A minibinder at the sheet edge of an acyl-CoA thioesterase

The binder covers an exposed β-strand of its target, an acyl-CoA thioesterase, together with the loop that follows the strand and a neighboring loop and helix. The surface offers backbone groups for hydrogen bonding, charged side chains toward one end, and tyrosines and small nonpolar residues toward the other.

Target sequence: MTAEAPTAPALSHGRLVPVTVHFDDLDALGLLHNARYPVMVERAWTELWAGHGVRFEGDWEAAGDACNAVRELTIGYEAPVTRPGAYAVHLWLDRLGTTGLTYGFRFCSADGATTYARGTRVLVRLDARTLRPAPWSEAFRTAGRALLRPAD

Starting binder, 76 residues: SIRRERISLSDGSYFDLEVDKDTGEVMLYFDNFQVGVTVRIRNIFDEDNPRVEVTVKYKDKDGKEEEEEVEIPLNQ

Predicted starting complex, target first:
């Protein structure tokens, strides 16, 4: 008789992006530094959008939608990460405006069942030459609508 | 230049801020990882008073919700 692995909770919205916590990411007390969580979230966000063709490839004037800045970060720490290994970042959009967006994130176990940290980031799309707010491309907006969290 | 500041919380814990005053980048270091702490970092683009706003929400030793707000001027 083969025991089935526990089934991961199905996501009602967004995507899980795999991330790895390495042994040397842990501090002397065996905990993932609180400062590492936002970095890993941003990397997961970048990986998600690289899959939609949004990436910085060395030229900001050609970066398009990858040219953006963080206006706000909110992060709540719910449980410590104390082991190296496979984890995930659950990503979705809470709001998609003309020049801005708010995305939600949840740093979680690889299967999404355990939450370690969660929060939001507010991004502003920028024109690379002027550094003023600029509209997201229509391709970006189309992909982003698929990531919007249902209002309920 | 880097400004470093320690913020003591009412429950006896603390966190350290490192703010790059040229870029507005903030690093946060807790004395211990703490469950139930929420941090908001907001860049304020004010021509006369550019600054970073840090808000920390936590529960004190009696379980009451508390909030601290710290402002770090960038162009002092």
């Amino acid at each position: 008789m083969t025991a089935e692995a526990p089934t991961a909770p199905a996501l009602s919205h967004g995507r899980l992006v795999p991330v790895t916590v390495h042994f040397d990411d842990l501090d002397a007390l065996g905990l993932l530094h609180n400062a590492r969580y936002p970095v890993m979230v941003e990397r997961a966000w970048t990986e998600l959008w690289a899959g939609h063709g949004v990436r910085f490839e060395g030229d900001w004037e050609a970066a398009g939608d990858a040219c953006n800045a963080v206006r706000e970060l909110t992060i709540g720490y719910e449980a410590p990460v104390t082991r190296p290994g496979a984890y995930a970042v659950h990503l979705w959009l809470d709001r998609l405006g003309t020049t801005g967006l708010t995305y939600g994130f949840r740093f979680c176990s690889a299967d999404g069942a355990t939450t370690y940290a969660r929060g939001t980031r507010v991004l502003v799309r920028l024109d690379a030459r002027t550094l003023r707010p600029a509209p997201w491309s229509e391709a970006f907006r189309t992909a982003g609508r698929a990531l919007l969290r249902p209002a309920d | 230049s880097i400004r470093r500041e320690r913020i003591s919380l009412s429950d006896g814990s603390y966190f350290d801020l490192e703010v790059d005053k040229d870029t507005g980048e903030v690093m946060l270091y807790f004395d211990n990882f703490q469950v139930g702490v929420t941090v908001r970092i907001r860049n304020i683009f004010d021509e006369d008073n550019p600054r970073v706003e840090v808000t920390v929400k936590y529960k004190d030793k009696d379980g009451k919700e508390e909030e601290e707000e710290v402002e770090i001027p960038l162009n002092q």

The binder's fourth strand pairs with the target's strand from R71 to Y77, while its third strand and the connecting loop lie against target N34, Y37, Y77, A79 and P80. All structures here are predicted, and every verdict on binding is computed from them, not measured. Each mutant is built from and compared with the reference, the best design so far, initially the starting binder.

The first mutant is F30H/R40W. Binder F30, in the third strand, rests on target N34 and Y77, and binder R40, in the fourth, lies against target E72. The variant is predicted to be affinity-lowering. No reliable bound arrangement emerges, so the new contacts are unknown. A more polar ring beside the tyrosine could be costly, as could a bulky, uncharged one beside the glutamate.

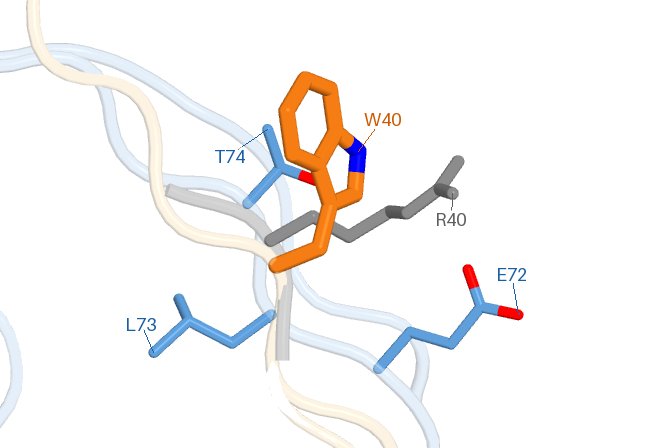
Binder swap R40W near target E72, L73 and T74, with the old side chain gray, the new one orange and target residues blue. Each close-up shows one of several predicted models, with close polar atoms joined by dashes; only those that persist from model to model count as bonds in the text.

F30I/F33L/F45V replaces three binder phenylalanines: F30 on target N34 and Y77, loop residue F33 on target Y37, Y77, A79 and P80, and loop residue F45 on target R71. The modelled hold is neither tighter nor looser. Binder I30 keeps target N34, loses Y77 and hydrogen-bonds through its backbone to H33. Binder L33 only grazes target L31 and N34, and V45 hardly reaches target R71. The new bond and added packing of binder R40 on target T74 may offset these losses.

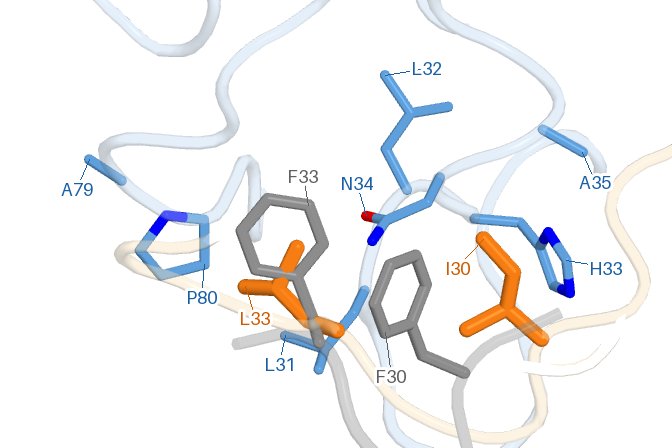
Binder swaps F33L and F30I, with target L31 to A35, A79 and P80.

F33M/R40W changes the binder ring that sits among target Y37, Y77, A79 and P80, and the arginine beside target E72. With these installed, the design is expected to be a far inferior binder, and its position on the target becomes uncertain. Both mutants carrying R40W fare poorly, which casts suspicion on the tryptophan, although each also removes a phenylalanine.

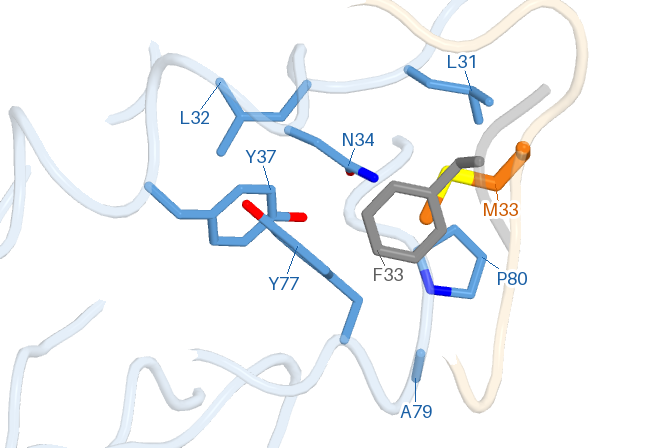
Binder swap F33M, with target L31, N34, Y37, Y77, A79 and P80.

V37S/I41H/R42Y falls entirely within the binder's pairing strand. V37 and I41 make backbone hydrogen bonds to target Y77 and L73, respectively, and R42 forms a salt bridge with target E72. The computed result is strongly affinity-lowering, with no dependable model of the complex. Valine and isoleucine favor an extended backbone, so polar replacements may unsettle the strand just as its salt bridge is removed.

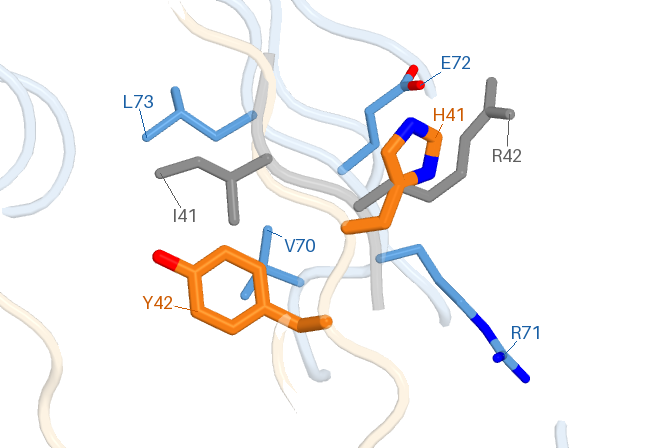
Binder swaps I41H and R42Y beside target V70, R71, E72 and L73.

In M27G/V39Y, the binder gives up a third-strand methionine that brushes target A35 and a valine whose backbone pairs with target I75. The predicted grip stays about the same. Binder G27 makes no lasting contact, while Y39 keeps the backbone bond and reaches target Y77. There is evidently room for a larger side chain at 39, though any benefit could be masked by glycine, a poor strand former.

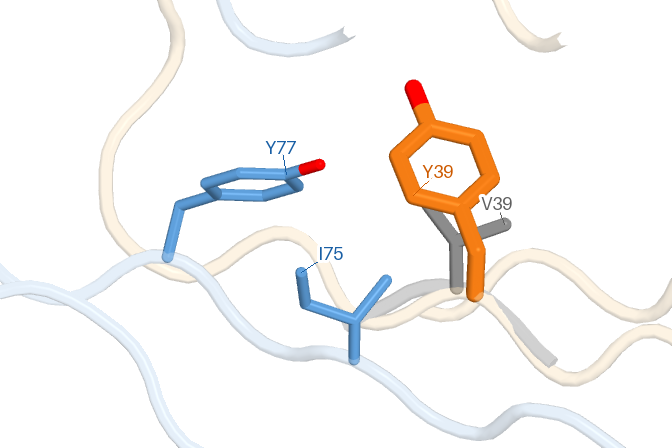
Binder swap V39Y with target I75 and Y77.

I41V/R42P alters the binder residue paired with target L73 and the arginine bridged to target E72. This design is predicted to make a much poorer binder, and it cannot be placed on the target with confidence. Proline is the likelier cause: it lacks an amide hydrogen and bends a strand, besides removing the charge, whereas valine differs from isoleucine by only a methylene group.

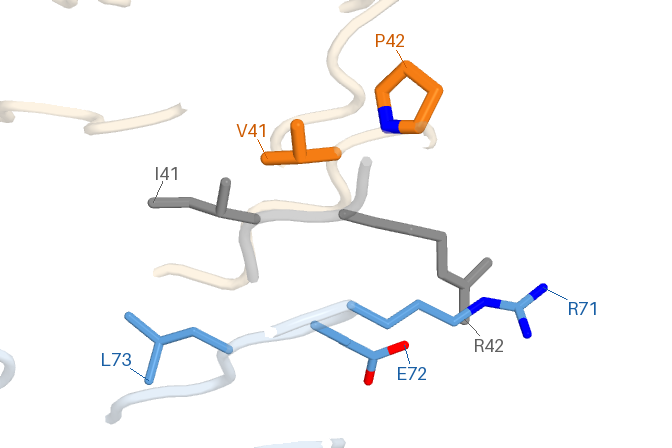
Binder swaps I41V and R42P, laid onto the earlier design's pose beside target R71, E72 and L73.

V35T/N43D acts on both ends of the pairing strand, where binder V35, in the preceding loop, leans on target E78 and binder N43 bonds to the backbone of target R71. The variant is modelled as affinity-preserving. T35 and D43 retain those contacts, probably because each has nearly the shape of its predecessor. The aspartate gains no salt bridge to the target's arginine.

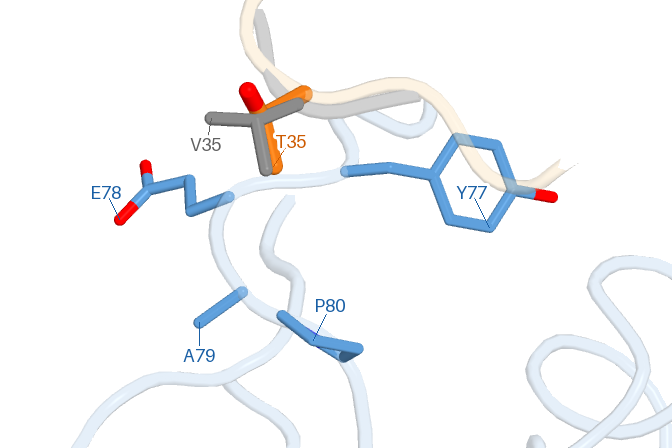
Binder swap V35T beside target Y77, E78, A79 and P80.

Y29H/V37W replaces binder Y29, a third-strand residue with no persistent target contact, and binder V37, paired with target Y77. The hold is predicted to loosen. Binder H29 now touches target H33, and W37 keeps the backbone bond, so the contacts do not explain the decline. The large indole finds no packing partner on the target and may disturb the binder's own sheet.

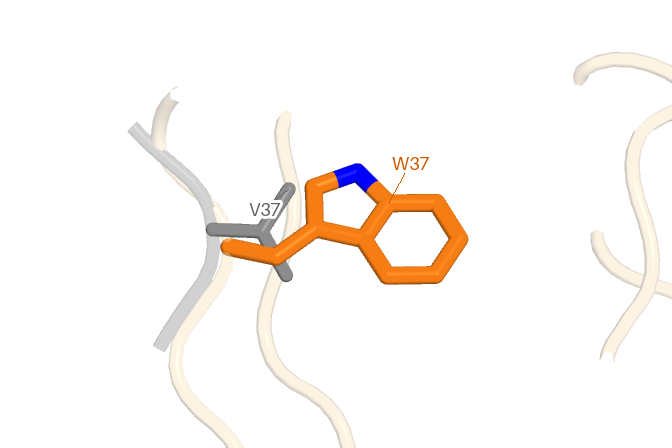
Binder swap V37W, with no target residue near enough to be drawn.

F33Y/R42Y adds a hydroxyl to the binder ring among target Y37, Y77, A79 and P80, and replaces the arginine bridged to target E72. The expected result is an equivalent binder. Y33 packs against target L31, N34, Y77 and P80 and hydrogen-bonds to the backbone of A79, while Y42 lies on target R71 and E72. Binder R40 takes over the salt bridge, which may be why R42 can be spared. This also suggests that the earlier loss with V37S/I41H/R42Y owes much to the swaps at 37 or 41.

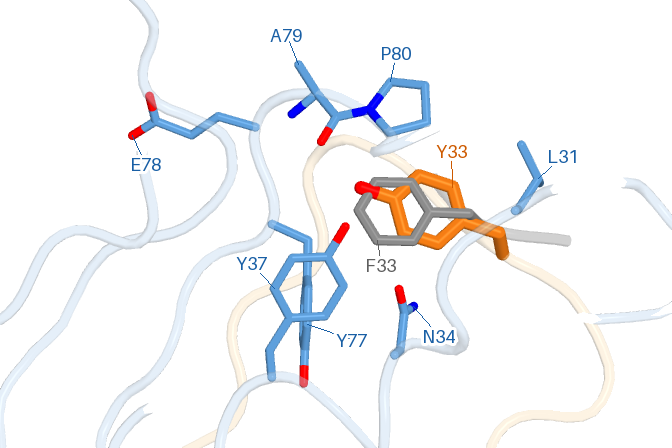
Binder swap F33Y, with target L31, N34, Y37 and Y77 to P80.

F30M/N43H exchanges the binder ring on target N34 and Y77 and the asparagine paired with target R71. The variant is predicted to be affinity-enhancing and becomes the reference. Binder M30 keeps both packing partners and adds a hydrogen bond from its backbone to target N34, while H43 preserves the strand pairing. Flexible methionine may let the backbone settle closer while still reaching the tyrosine, but the histidine could share the credit.

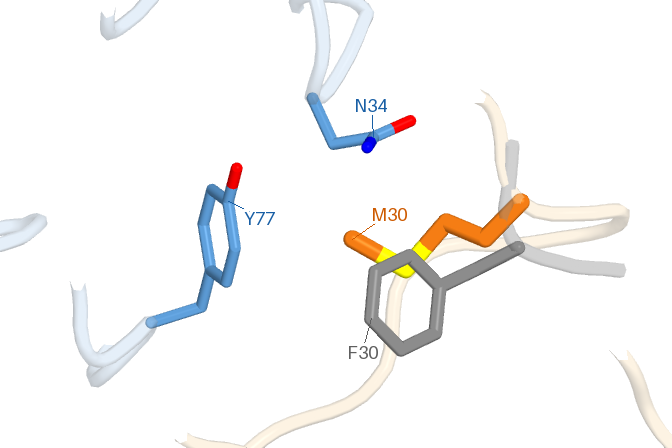
Binder swap F30M with target N34 and Y77.

R40K/F45Y makes conservative swaps at binder R40, against target E72, and binder F45, against target R71. The computed hold is essentially unchanged, and the swaps are not kept. K40 forms a salt bridge with target E72, and Y45 still packs on target R71 while hydrogen-bonding to the backbone of V70. Such exposed polar contacts may earn little more than it costs to displace water.

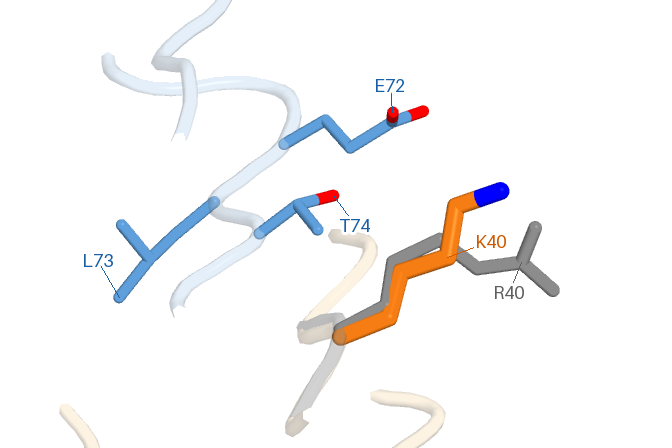
Binder swap R40K near target E72, L73 and T74.

L28V/K57T involves binder L28, whose backbone hydrogen-bonds to target N34, and binder K57, a fifth-strand residue with no regular target contact. With both installed, the design is predicted to be a superior binder, and it becomes the reference. V28 keeps the same bond and T57 stays off the interface, so no new contact accounts for the gain. Both new residues are β-branched and may steady the binder's sheet.

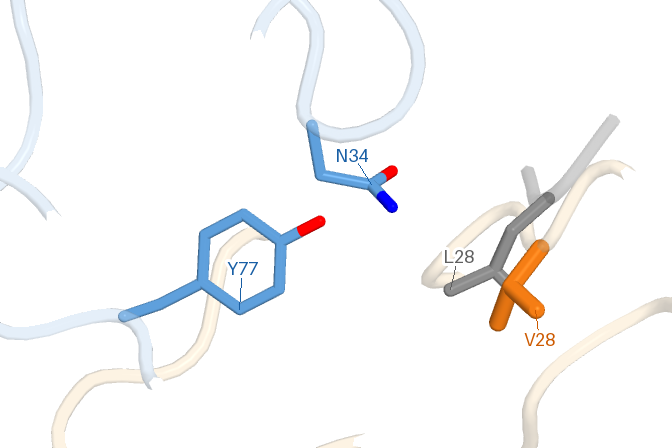
Binder swap L28V with target N34 and Y77.

S8D/V35E/F45R puts charges at binder S8, in the first strand and clear of the target, at V35 on target E78, and at F45 on target R71. The prediction marks this variant as affinity-lowering. D8 stays clear, but E35 now lies against the target's glutamate and R45 against its arginine, and binder F33 loses target Y37. Repulsion at either site is plausible, and this mutant cannot tell them apart.

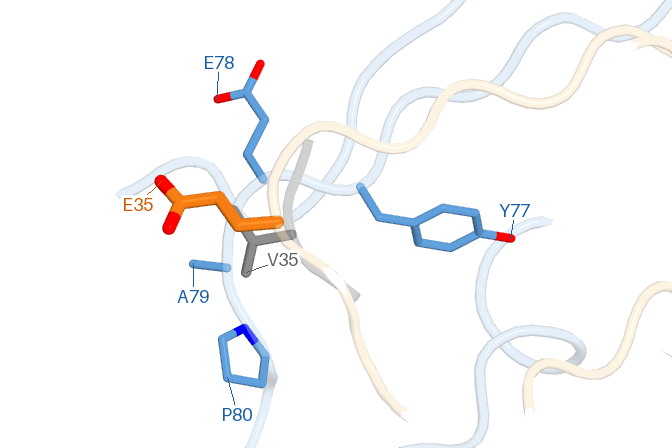
Binder swap V35E beside target Y77, E78, A79 and P80.

F33Y/V39T/R40K changes binder F33, which in this reference touches target N34, Y37, Y77, A79 and P80, along with V39, paired with target I75, and R40, on target E72. The modelled grip is looser. T39 and K40 keep their predecessors' contacts, but Y33 touches only target L31. The lost ring packing is a likely cause, although tyrosine packed well in F33Y/R42Y, so its fit seems to depend on the surrounding residues.

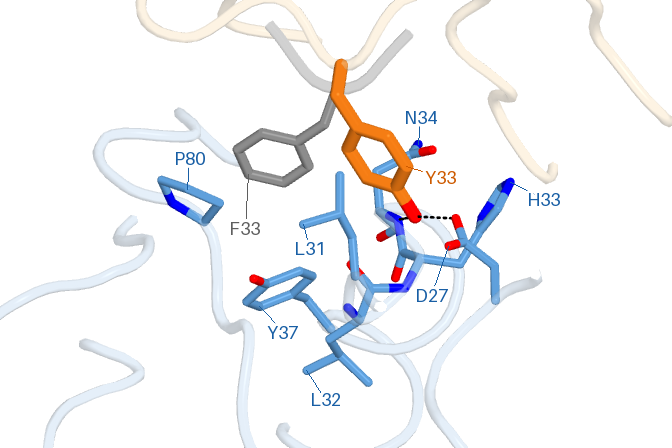
Binder swap F33Y, with target D27, L31 to N34, Y37 and P80.

F33Y/Q34M/V37I alters the same well-packed binder ring, its loop neighbor Q34, which grazes target Y77, and V37, which pairs with that tyrosine's backbone. The design is expected to be an inferior binder. M34 and I37 behave like the residues they replace, but Y33 retains only target P80, and binder Y29 loses a contact it had acquired with target A35. Again the tyrosine sheds most of the phenylalanine's packing, perhaps because its hydroxyl is hard to accommodate in this version of the loop.

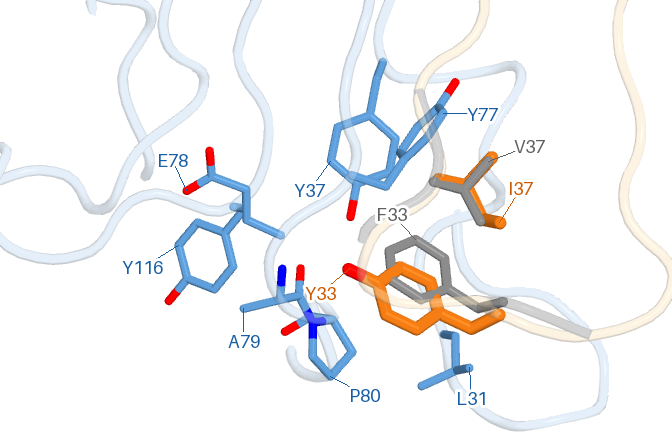
Binder swaps F33Y and V37I, with target L31, Y37, Y77 to P80 and Y116.

D11N/V39I/F45R replaces binder D11, a loop residue without steady target contact, V39, paired with target I75, and F45, on target R71. The variant is computed to be affinity-enhancing and is the new reference. N11 stays off the interface, I39 keeps the backbone bond and reaches target Y77, and R45 packs on target R71 despite their like charges. The added packing with a strand-favoring residue is an attractive explanation, though it is not isolated. Since R45 is tolerated here, suspicion for the loss in S8D/V35E/F45R shifts toward its acidic swaps, especially E35.

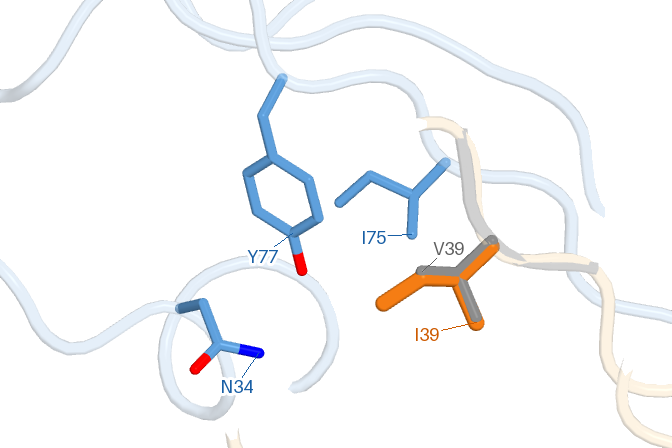
Binder swap V39I with target N34, I75 and Y77.

E18D/E25D shortens acidic side chains in the binder's second and third strands, neither in steady contact with the target. The predicted hold is no tighter and no looser, and the reference stands. The aspartates also stay off the interface, and retaining the charges there presumably leaves little for the target to sense.

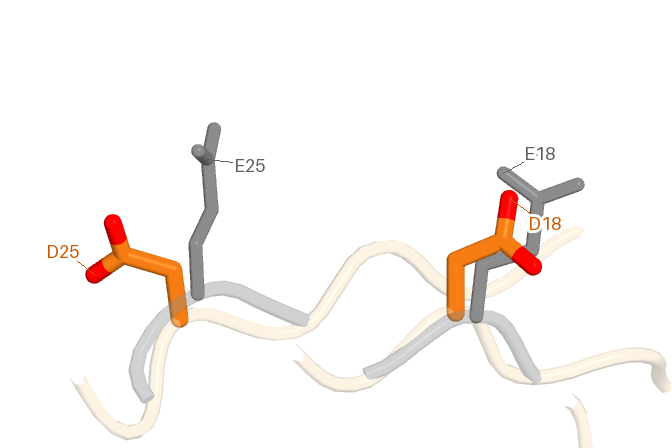
Binder swaps E18D and E25D, with no target residue near enough to be drawn.

M30V/I39V shortens two binder side chains that pack on target Y77. M30 also packs on and hydrogen-bonds to target N34, and I39 pairs with target I75. The design is predicted to be a far weaker binder. V30 keeps only its packing on target N34, and V39 only its backbone bond. Neither reaches target Y77, which suggests that covering this ring matters. Earlier references managed with V39, so the swap at 30, or the combined loss, probably explains the size of the drop.

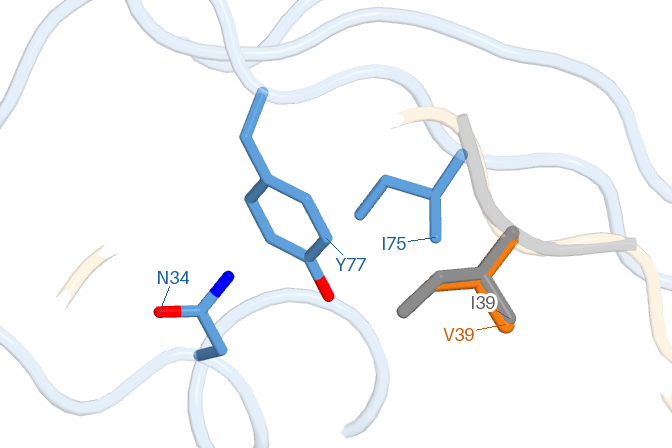
Binder swap I39V with target N34, I75 and Y77.

K21L/Q34L places leucines in two binder loops, at K21, which has no lasting target contact, and at Q34, which skims target Y77. The variant is modelled as affinity-lowering. The leucines gain no contacts, while binder F33 loses its packing on target L31 and binder H43 its packing on target R71. Nonpolar side chains with nothing to bury against may shift the loops, though the link is indirect.

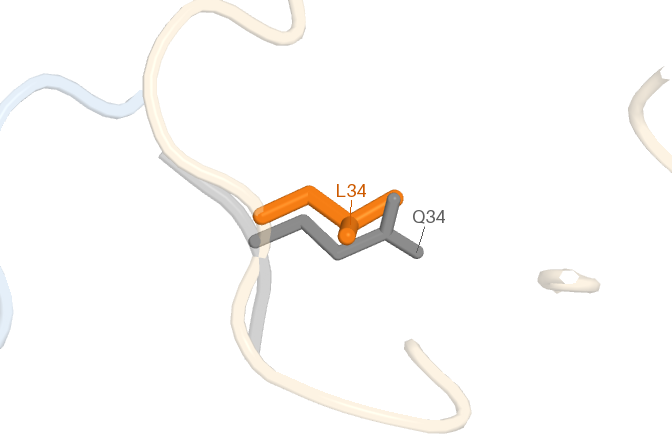
Binder swap Q34L, with no target residue near enough to be drawn.

The best design overall is the reference established by D11N/V39I/F45R, which also carries F30M/N43H and L28V/K57T. It is predicted to bind far better than the starting binder, with a confidently modelled interface.

Final binder: SIRRERISLSNGSYFDLEVDKDTGEVMVYMDNFQVGVTIRIRHIRDEDNPRVEVTVTYKDKDGKEEEEEVEIPLNQ

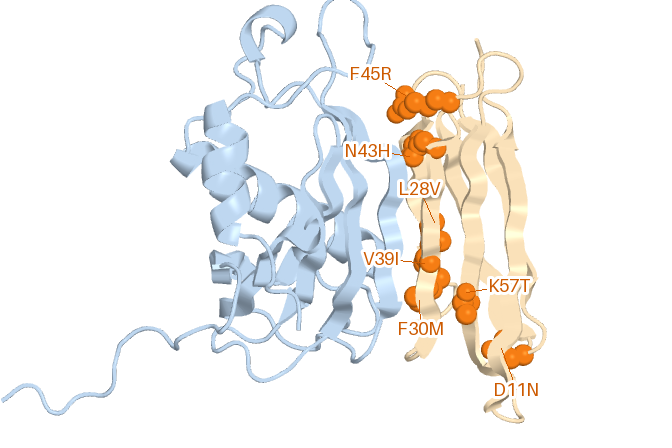
The final complex, with the target pale blue, the binder pale orange and side chains that differ from the start as orange spheres.

The predictions favor, above all, an unbroken binder strand from 36 to 43, paired with the backbone of target Y77, I75, L73 and R71. Valine at binder 37 and isoleucine at 41 suit it, whereas designs with serine or tryptophan at 37, histidine at 41 or proline at 42 fare worse, always in company with other swaps.

They also favor nonpolar cover for target Y77, from methionine at binder 30, isoleucine at 39 and phenylalanine at 33, which extends to target Y37, A79 and P80. Tyrosine at 33 is unreliable, and shortening 30 and 39 together is costly. The backbones of binder 28 and 30 hydrogen-bond to target N34, with valine at 28 in the best design.

Near target E72, the models favor keeping a positive side chain at binder 40 or 42 and avoiding tryptophan at 40. Beside target E78, binder 35 is best kept small and uncharged, while position 45 tolerates varied side chains, even arginine next to target R71. Because every mutant combines swaps, these preferences remain inferences from predicted complexes.